# Side-chain replacements in an antibody Fv designed against a HicA toxin

An isoleucine on a strand of the target, a bacterial HicA family toxin from a type II toxin-antitoxin system, lay among aromatic light-chain residues of the starting antibody Fv. All structures and binding outcomes described here were computed, and none was measured.

Target sequence: MPLKPLHFREVIRKLEAAGFEEISQKGSHVKFGKSTDEGTLTAIVPRYREITIGTLGSILRQAGISVEEFNAL

Starting Fv: VH: QVQLVQSGAEVKKPGASVKVSCKAFGYTFTIKLIHWVRQAPGQGLEWVGWINPGDGETNYAQKFQGRVTMTRDTSISTAYMELSRLRSDDTAVYYCARAESFETEEEIWGQGTMVTVSS VL: DIQMTQSPSSVSASVGDRVTIACRASESVEFFLNWYQQRPGKAPQLLIYAADNLASGVPSRFSGSGSGTDFTLTINSLQPEDFATYYCQQFHKLPRTFGGGTKLEIK

Backbone model:
């Protein structure tokens, strides 16, 4: 399944389902983190009613999540 | 209301196993990690590991690797921690906890389960 | 594993005092550091997350600061209900590790 635009709450739900936890909230952005043996992976989610495919791709790259993994969450 | 309710106290002999349960109420169980933390009497806190209830993925502190197994049953919103080959220094209160998440305002801890290992 | 060292191990103070508790990591944990309060007989409660963010419902007399290896929890105008043990916890690298705790006793 290809990526599609999503509401930021759905993006957050999927990140949390992948084991990310909120680590800060600044203005219109929320930062999430997942601890690993080598450090914390982070991803930043803007609070937009629609997260574009481009922005979502960036979030997934930061989080280390494939499109297939993300769509399955 | 959101809460985590744990199973009751256990008394075990060295060499036995114990399985502690942690039932979630008031939120979608499968979208939040459950962490397990223990505290020996009069001592500090020690992280045991976590389970992702959505897919069953786990991560254990190396100290417990090979002796701890974390599982869940999504149909009853319950996480489990099983610790085998118990020793007297496993005597502790075992807590489950759900981290603070977006739109919920607080990290939630269970009430704790005392596990006593004595001969 | 990242070792977390708290100091002091205990402190006795009066209502209204300012109390400072230190936490040092054996290597950089950046800002991935939580503070917990544990009252006798109760589960721990999150006070400060990610070094300096107050958890929901936590009074503003609590504050956190620091980054890297050195962190501080400060309680301004100590209240009777602040009698508890305080723990720092790093969550930068697994396993997550806690400091040894600081027991705060009110004179």
């Amino acid at each position: 399944m290809p990526l599609k635009p999503l509401h930021f709450r759905e993006v957050i739900r999927k990140l949390e389902a992948a084991g990310f936890e909120e680590i800060s909230q600044k203005g219109s952005h929320v930062k999430f983190g997942k601890s690993t043996d080598e450090g914390t992976l982070t991803a930043i989610v803007p609070r937009y009613r629609e997260i574009t495919i481009g922005t979502l791709g960036s979030i997934l790259r930061q989080a280390g999540i494939s499109v297939e993994e993300f769509n399955a969450l | 209301q959101v809460q985590l309710v744990q199973s009751g106290a256990e008394v075990k002999k060295p060499g036995a196993s114990v399985k502690v349960s942690c039932k979630a109420f008031g939120y979608t169980f499968t979208i939040k990690l459950i962490h397990w933390v223990r505290q020996a009497p009069g001592q500090g806190l020690e992280w045991v590991g976590w389970i992702n209830p959505g897919d069953g993925e786990t991560n254990y502190a190396q100290k417990f690797q090979g002796r701890v197994t974390m599982t869940r049953d999504t149909s009853i919103s319950t996480a489990y921690m099983e610790l085998s080959r118990l020793r007297s220094d496993d005597t502790a209160v075992y807590y489950c906890a759900r981290a603070e998440s977006f739109e919920t305002e607080e990290e939630i801890w269970g009430q704790g389960t005392m596990v006593t290992v004595s001969s | 594993d990242i070792q977390m060292t708290q100091s002091p191990s205990s402190v006795s103070a009066s209502v209204g005092d300012r109390v400072t508790i230190a936490c040092r990591a054996s290597e950089s944990v950046e800002f991935f550091l939580n503070w917990y309060q544990q009252r006798p007989g109760k589960a721990p409660q999150l006070l400060i997350y990610a070094a300096d963010n107050l958890a929901s419902g936590v009074p503003s007399r609590f504050s956190g600061s620091g980054s890297g290896t050195d962190f501080t929890l400060t309680i301004n105008s100590l209240q009777p209900e602040d009698f508890a043990t305080y723990y720092c916890q790093q969550f930068h690298k697994l396993p997550r590790t806690f400091g040894g705790g600081t027991k705060l006793e009110i004179k």

Residues are numbered sequentially along each chain. The isoleucine, target Ile23, shared its strand with Glu21 and Glu22. The site also included a helix bearing Arg13, Glu16 and Ala17, and an acidic turn between Thr36 and Gly39. Each step modified the best design up to that point, termed the parent sequence.

## The target helix

In silico, the affinity of the heavy-chain I31R variant improved over that of the starting Fv. In CDR-H1, Ile31 had only grazed target Glu16 and Ala17, whereas arginine lay against Arg13 and formed a salt bridge with Glu16. Its length and positive charge probably suited this acidic spot on the helix. The replacement was carried forward.

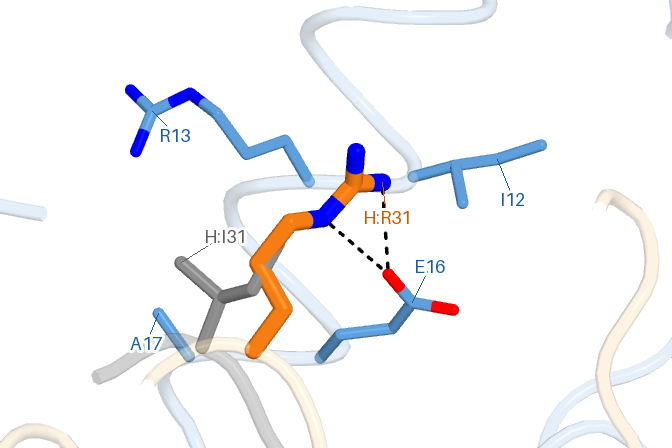
Heavy-chain I31R is shown with the old side chain in gray, the new one in orange, and target Ile12, Arg13, Glu16 and Ala17 in blue. Throughout, dashed lines are the polar contacts of just the one model drawn; the discussion ignores those that don't recur across predictions.

## The strands and the acidic turn

Carrying heavy-chain S101M + light-chain F32H, the binder formed a predicted interaction that roughly matched that of the parent sequence. Methionine, like serine, made only marginal contact. Histidine kept the phenylalanine's packing against target Ile23 and Thr40 but lost Thr42. Neither replacement was kept.

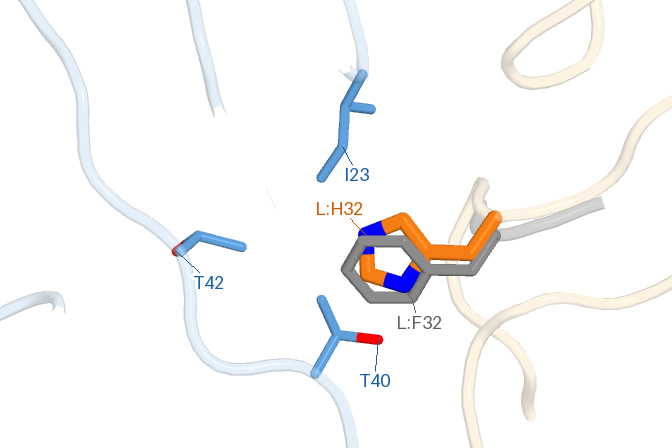
Light-chain F32H is shown with target Ile23, Thr40 and Thr42.

Once light-chain F32Y was in the sequence, computed affinity was essentially unchanged. Tyrosine covered target Ile23, Thr40 and Thr42 as phenylalanine had, suggesting that the added hydroxyl contributed little. Phenylalanine was retained.

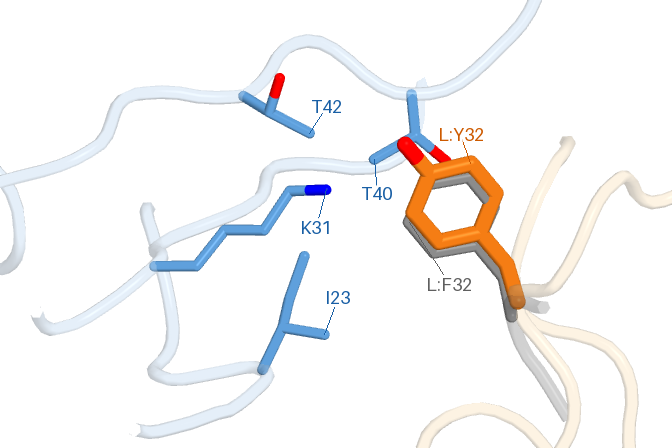
Light-chain F32Y is shown with target Ile23, Lys31, Thr40 and Thr42.

Versus the parent sequence, heavy-chain S101G + light-chain H92L was predicted to bind about equally well. Glycine stayed on the fringe of target Glu16 and Glu22. Leucine lost the histidine side chain's hydrogen bond to the target Thr40 backbone, but kept its own main-chain bonds to Thr40 and the packing against Gly39. Main-chain bonds need no particular side chain, which may explain the tolerance. The pair was not adopted.

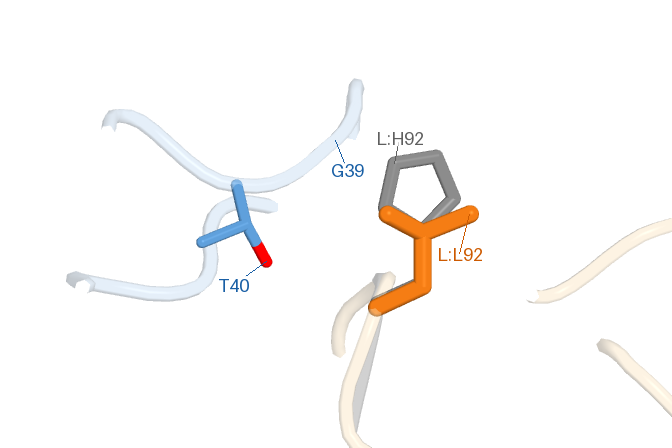
Light-chain H92L is shown with target Gly39 and Thr40.

For the modelled complex, heavy-chain E57D + light-chain R96L was a strongly affinity-reducing change and was discarded. Heavy-chain Glu57 had only brushed target Lys34, while light-chain Arg96 had formed a salt bridge with target Glu21. The variant could not be placed reliably on the target. Depriving Glu21 of its charge partner was a plausible cause, although this step did not separate the replacements.

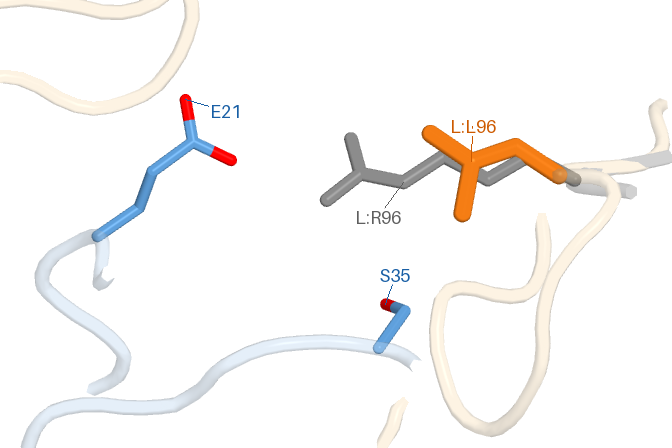
Light-chain R96L is superimposed on the parent pose beside target Glu21 and Ser35.

After heavy-chain W50Q + light-chain L94R, the interface was predicted to be less stable. Glutamine lost the tryptophan's slight contact with target Lys34. Arginine preserved the leucine's packing against target Ser35 and Thr36 and its backbone bond to Thr36. It also added a salt bridge to target Asp37, which lost its contact with light-chain Lys93. These contacts did not clearly explain the decline, and both replacements were dropped.

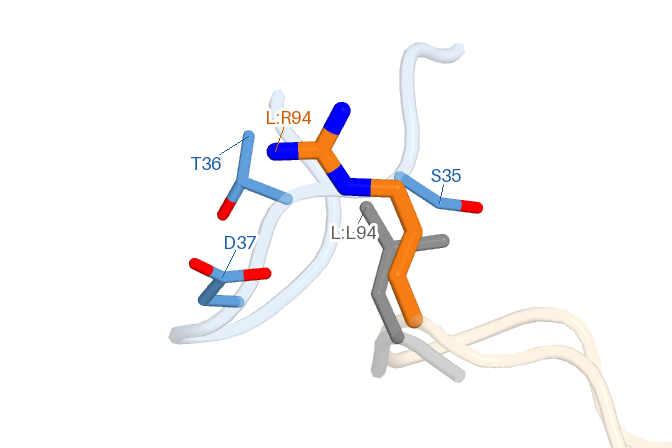
Light-chain L94R is shown with target Ser35, Thr36 and Asp37.

## Around the strand glutamates

The computed affinity of the heavy-chain E100D variant was on par with that of the parent sequence. Both acidic side chains made only glancing contact with target Glu22, so shortening this CDR-H3 residue apparently changed little. The replacement was set aside.

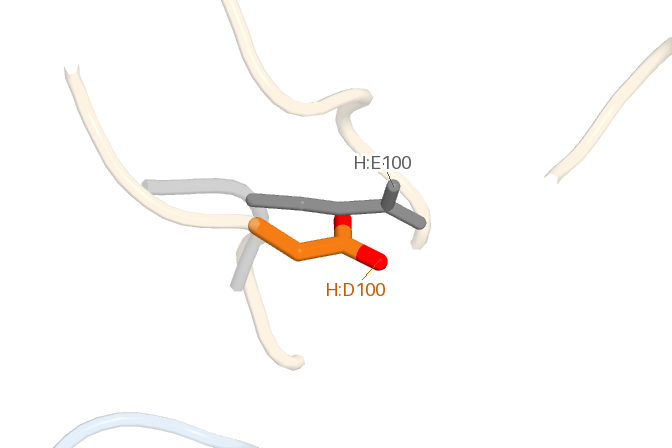
Heavy-chain E100D is shown with no target residue near enough to be drawn.

With heavy-chain F102Q, the binder was expected to hold the target about as strongly as before. Phenylalanine had rested against target Phe8, Ile12, Val30 and Arg47. Glutamine lay against Glu22 and Gln25 instead and kept the main-chain hydrogen bond to Glu22, while heavy-chain Glu103 lost its salt bridge to target Arg9. Gains and losses may have cancelled, and the parent sequence stood.

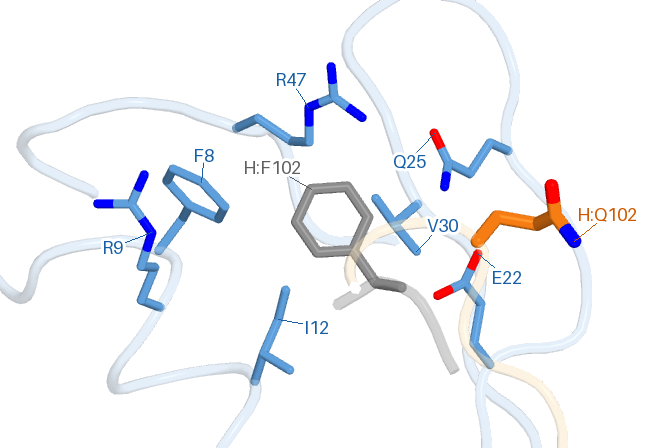
Heavy-chain F102Q is shown with target Phe8, Arg9, Ile12, Glu22, Gln25, Val30 and Arg47.

With heavy-chain L33V in place, predicted affinity was lower. Leucine had spanned target Gly19 and Glu21, but the shorter valine reached only Gly19, and heavy-chain Phe102 lost its backbone bond to target Glu22. New contacts elsewhere apparently did not make up for the lost reach, and leucine was retained.

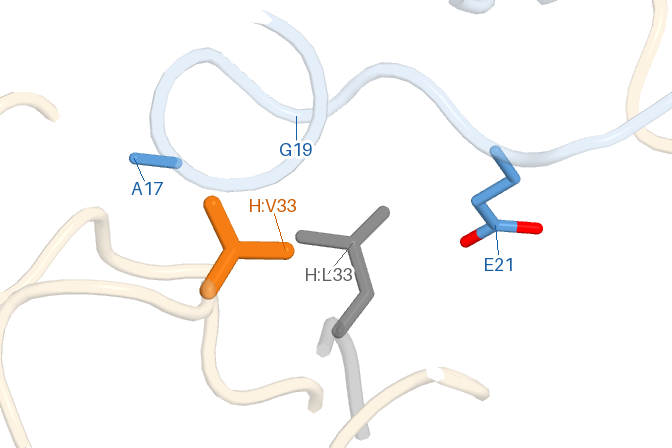
Heavy-chain L33V is shown with target Ala17, Gly19 and Glu21.

## The turn and the end of the helix

Relative to the parent sequence, light-chain L94D was predicted to bind far worse. Leucine had lain against target Ser35 and Thr36, with a backbone bond to Thr36, whereas the aspartate variant gave no dependable binding geometry. A carboxylate here would offer less packing surface and could be repelled by target Asp37 and Glu38. The replacement was rejected.

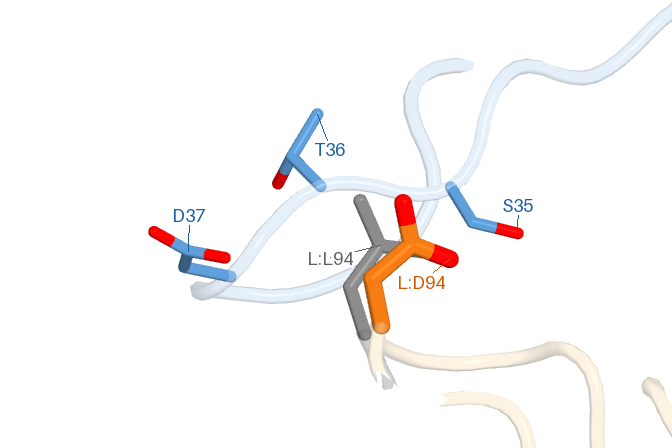
Light-chain L94D is superimposed on the parent pose beside target Ser35, Thr36 and Asp37.

In the modelled complex, heavy-chain G54Y was an affinity-enhancing change. This CDR-H2 glycine had made no persistent contact, while tyrosine reached target Ala17 on the helix and the C-terminal Leu73. The ring probably helped by covering nonpolar surface that glycine had left open. It joined the parent sequence.

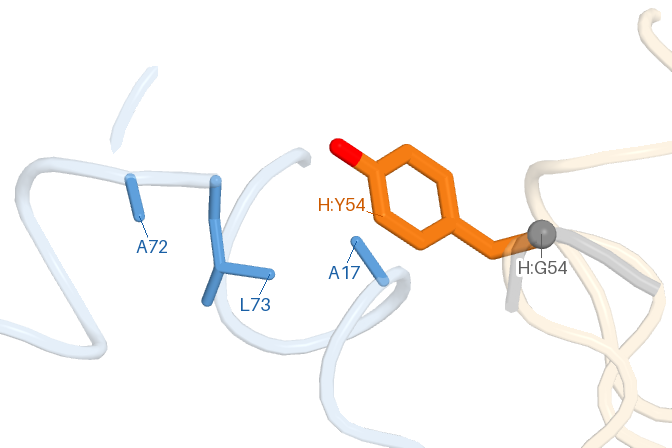
Heavy-chain G54Y is shown with target Ala17, Ala72 and Leu73.

## The surfaces facing CDR-H2 and CDR-H3

The computed interface after heavy-chain D55N + E100F was plausibly more stable, and both replacements were carried forward. Asn55 grazed target Ala17, where aspartate had made no lasting contact, and Phe100 touched target Glu22 as lightly as glutamate had. The contacts therefore did not explain the gain. Removing negative charge near an acidic site may have helped, but neither replacement could be credited alone.

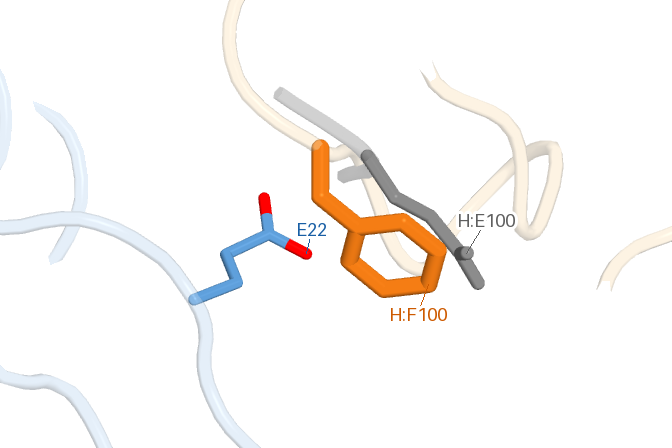
Heavy-chain E100F is shown with target Glu22.

Compared with this parent sequence, heavy-chain F102V was predicted to bind better and was adopted. By this step, phenylalanine lay against target Glu22, Ile23, Ser24 and Val30. Valine contacted Glu22, Ser24, Gln25 and Val30 and preserved the backbone bond to Glu22. Heavy-chain Phe100 now reached target Ile23 and light-chain Tyr49 reached Ser24, suggesting that the smaller residue let its neighbours settle onto the strand.

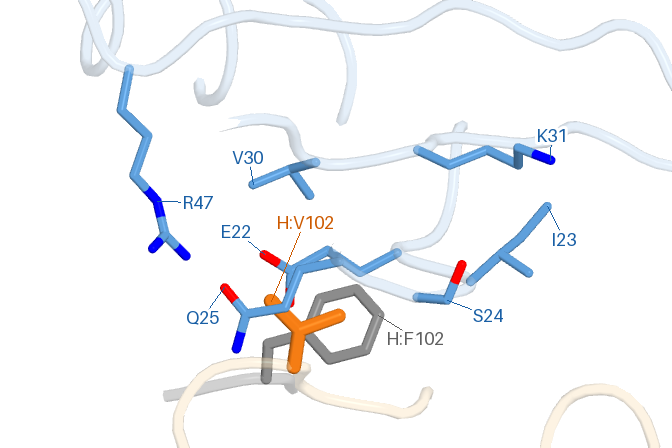
Heavy-chain F102V is shown with target Glu22, Ile23, Ser24, Gln25, Val30, Lys31 and Arg47.

On its own, heavy-chain E57D left affinity in silico level with that of the parent sequence and was not kept. Glutamate had by then formed a salt bridge with target Lys34, which the shorter aspartate lost at no evident cost. This pointed to light-chain R96L as the main liability in the earlier pair, although the background sequence had since changed.

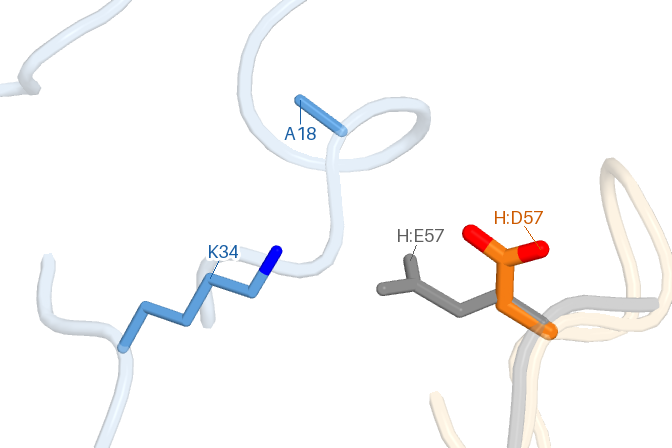
Heavy-chain E57D is shown with target Ala18 and Lys34.

Once heavy-chain Y54W + V102A was introduced, expected affinity was about the same. Tryptophan covered target Ala17 as tyrosine had. Alanine kept the packing and backbone bond at target Glu22 but gave up Ser24, Gln25 and Val30, while heavy-chain Phe100 gained contact with Glu22. Offsetting effects could not be excluded, and the pair was not adopted.

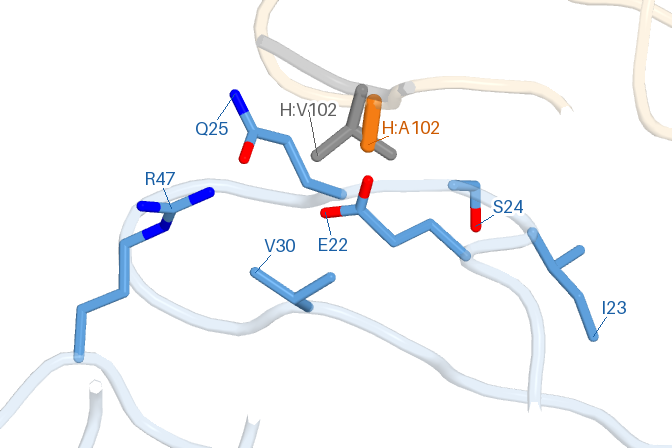
Heavy-chain V102A is shown with target Glu22, Ile23, Ser24, Gln25, Val30 and Arg47.

Versus the parent sequence, heavy-chain V102I was modelled as binding about equally well. Isoleucine maintained the valine's contacts with target Glu22, Ser24 and Gln25 but not Val30, and heavy-chain Phe100 lost its packing against target Ile23. The extra carbon brought no apparent benefit, so valine remained.

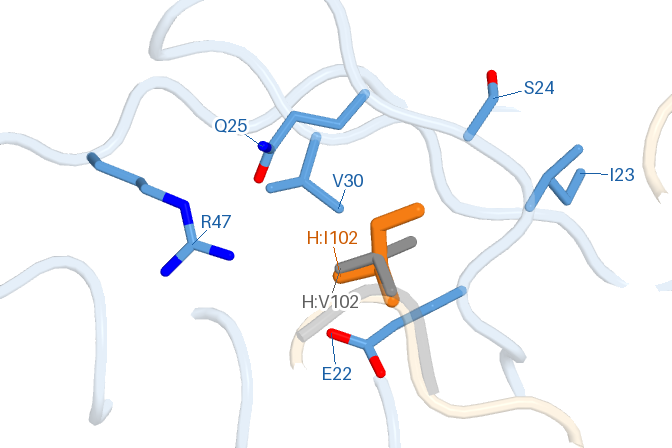
Heavy-chain V102I is shown with target Glu22, Ile23, Ser24, Gln25, Val30 and Arg47.

## The interface as a whole

The best design carried heavy-chain I31R + G54Y + D55N + E100F + F102V with an unchanged light chain. Its interface was modelled with confidence, and it was predicted to bind far better than the starting Fv.

Final Fv: VH: QVQLVQSGAEVKKPGASVKVSCKAFGYTFTRKLIHWVRQAPGQGLEWVGWINPYNGETNYAQKFQGRVTMTRDTSISTAYMELSRLRSDDTAVYYCARAFSVETEEEIWGQGTMVTVSS VL: DIQMTQSPSSVSASVGDRVTIACRASESVEFFLNWYQQRPGKAPQLLIYAADNLASGVPSRFSGSGSGTDFTLTINSLQPEDFATYYCQQFHKLPRTFGGGTKLEIK

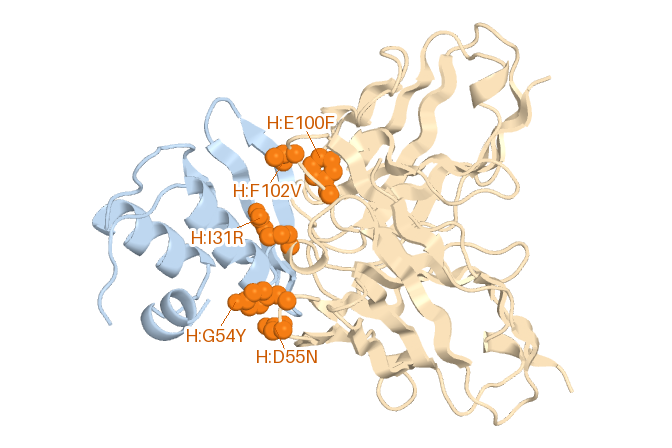
The final complex is shown with the target in pale blue, the binder in pale orange, and side chains that differ from the start as orange spheres.

The predictions favored positive charge facing the target's glutamates: heavy-chain Arg31 at Glu16 and, by inference, light-chain Arg96 at Glu21. In the heavy chain they also favored the reach of Leu33 across target Gly19 and Glu21, an aromatic ring at position 54 over target Ala17, and the uncharged pair Asn55 and Phe100. A compact aliphatic residue suited heavy-chain position 102, whose backbone bonded to target Glu22 in every variant tried there. In the light chain, each ring tried at position 32 was tolerated over target Ile23, and leucine remained the preferred residue at position 94 beside the turn.

The predictions argued against placing a carboxylate beside that acidic turn, shortening heavy-chain Leu33, and probably removing the charge partner of target Glu21. They gave little reason to pursue salt bridges for their own sake, since the one to target Lys34 appeared dispensable and the one to Asp37 arose in a variant predicted to bind less well.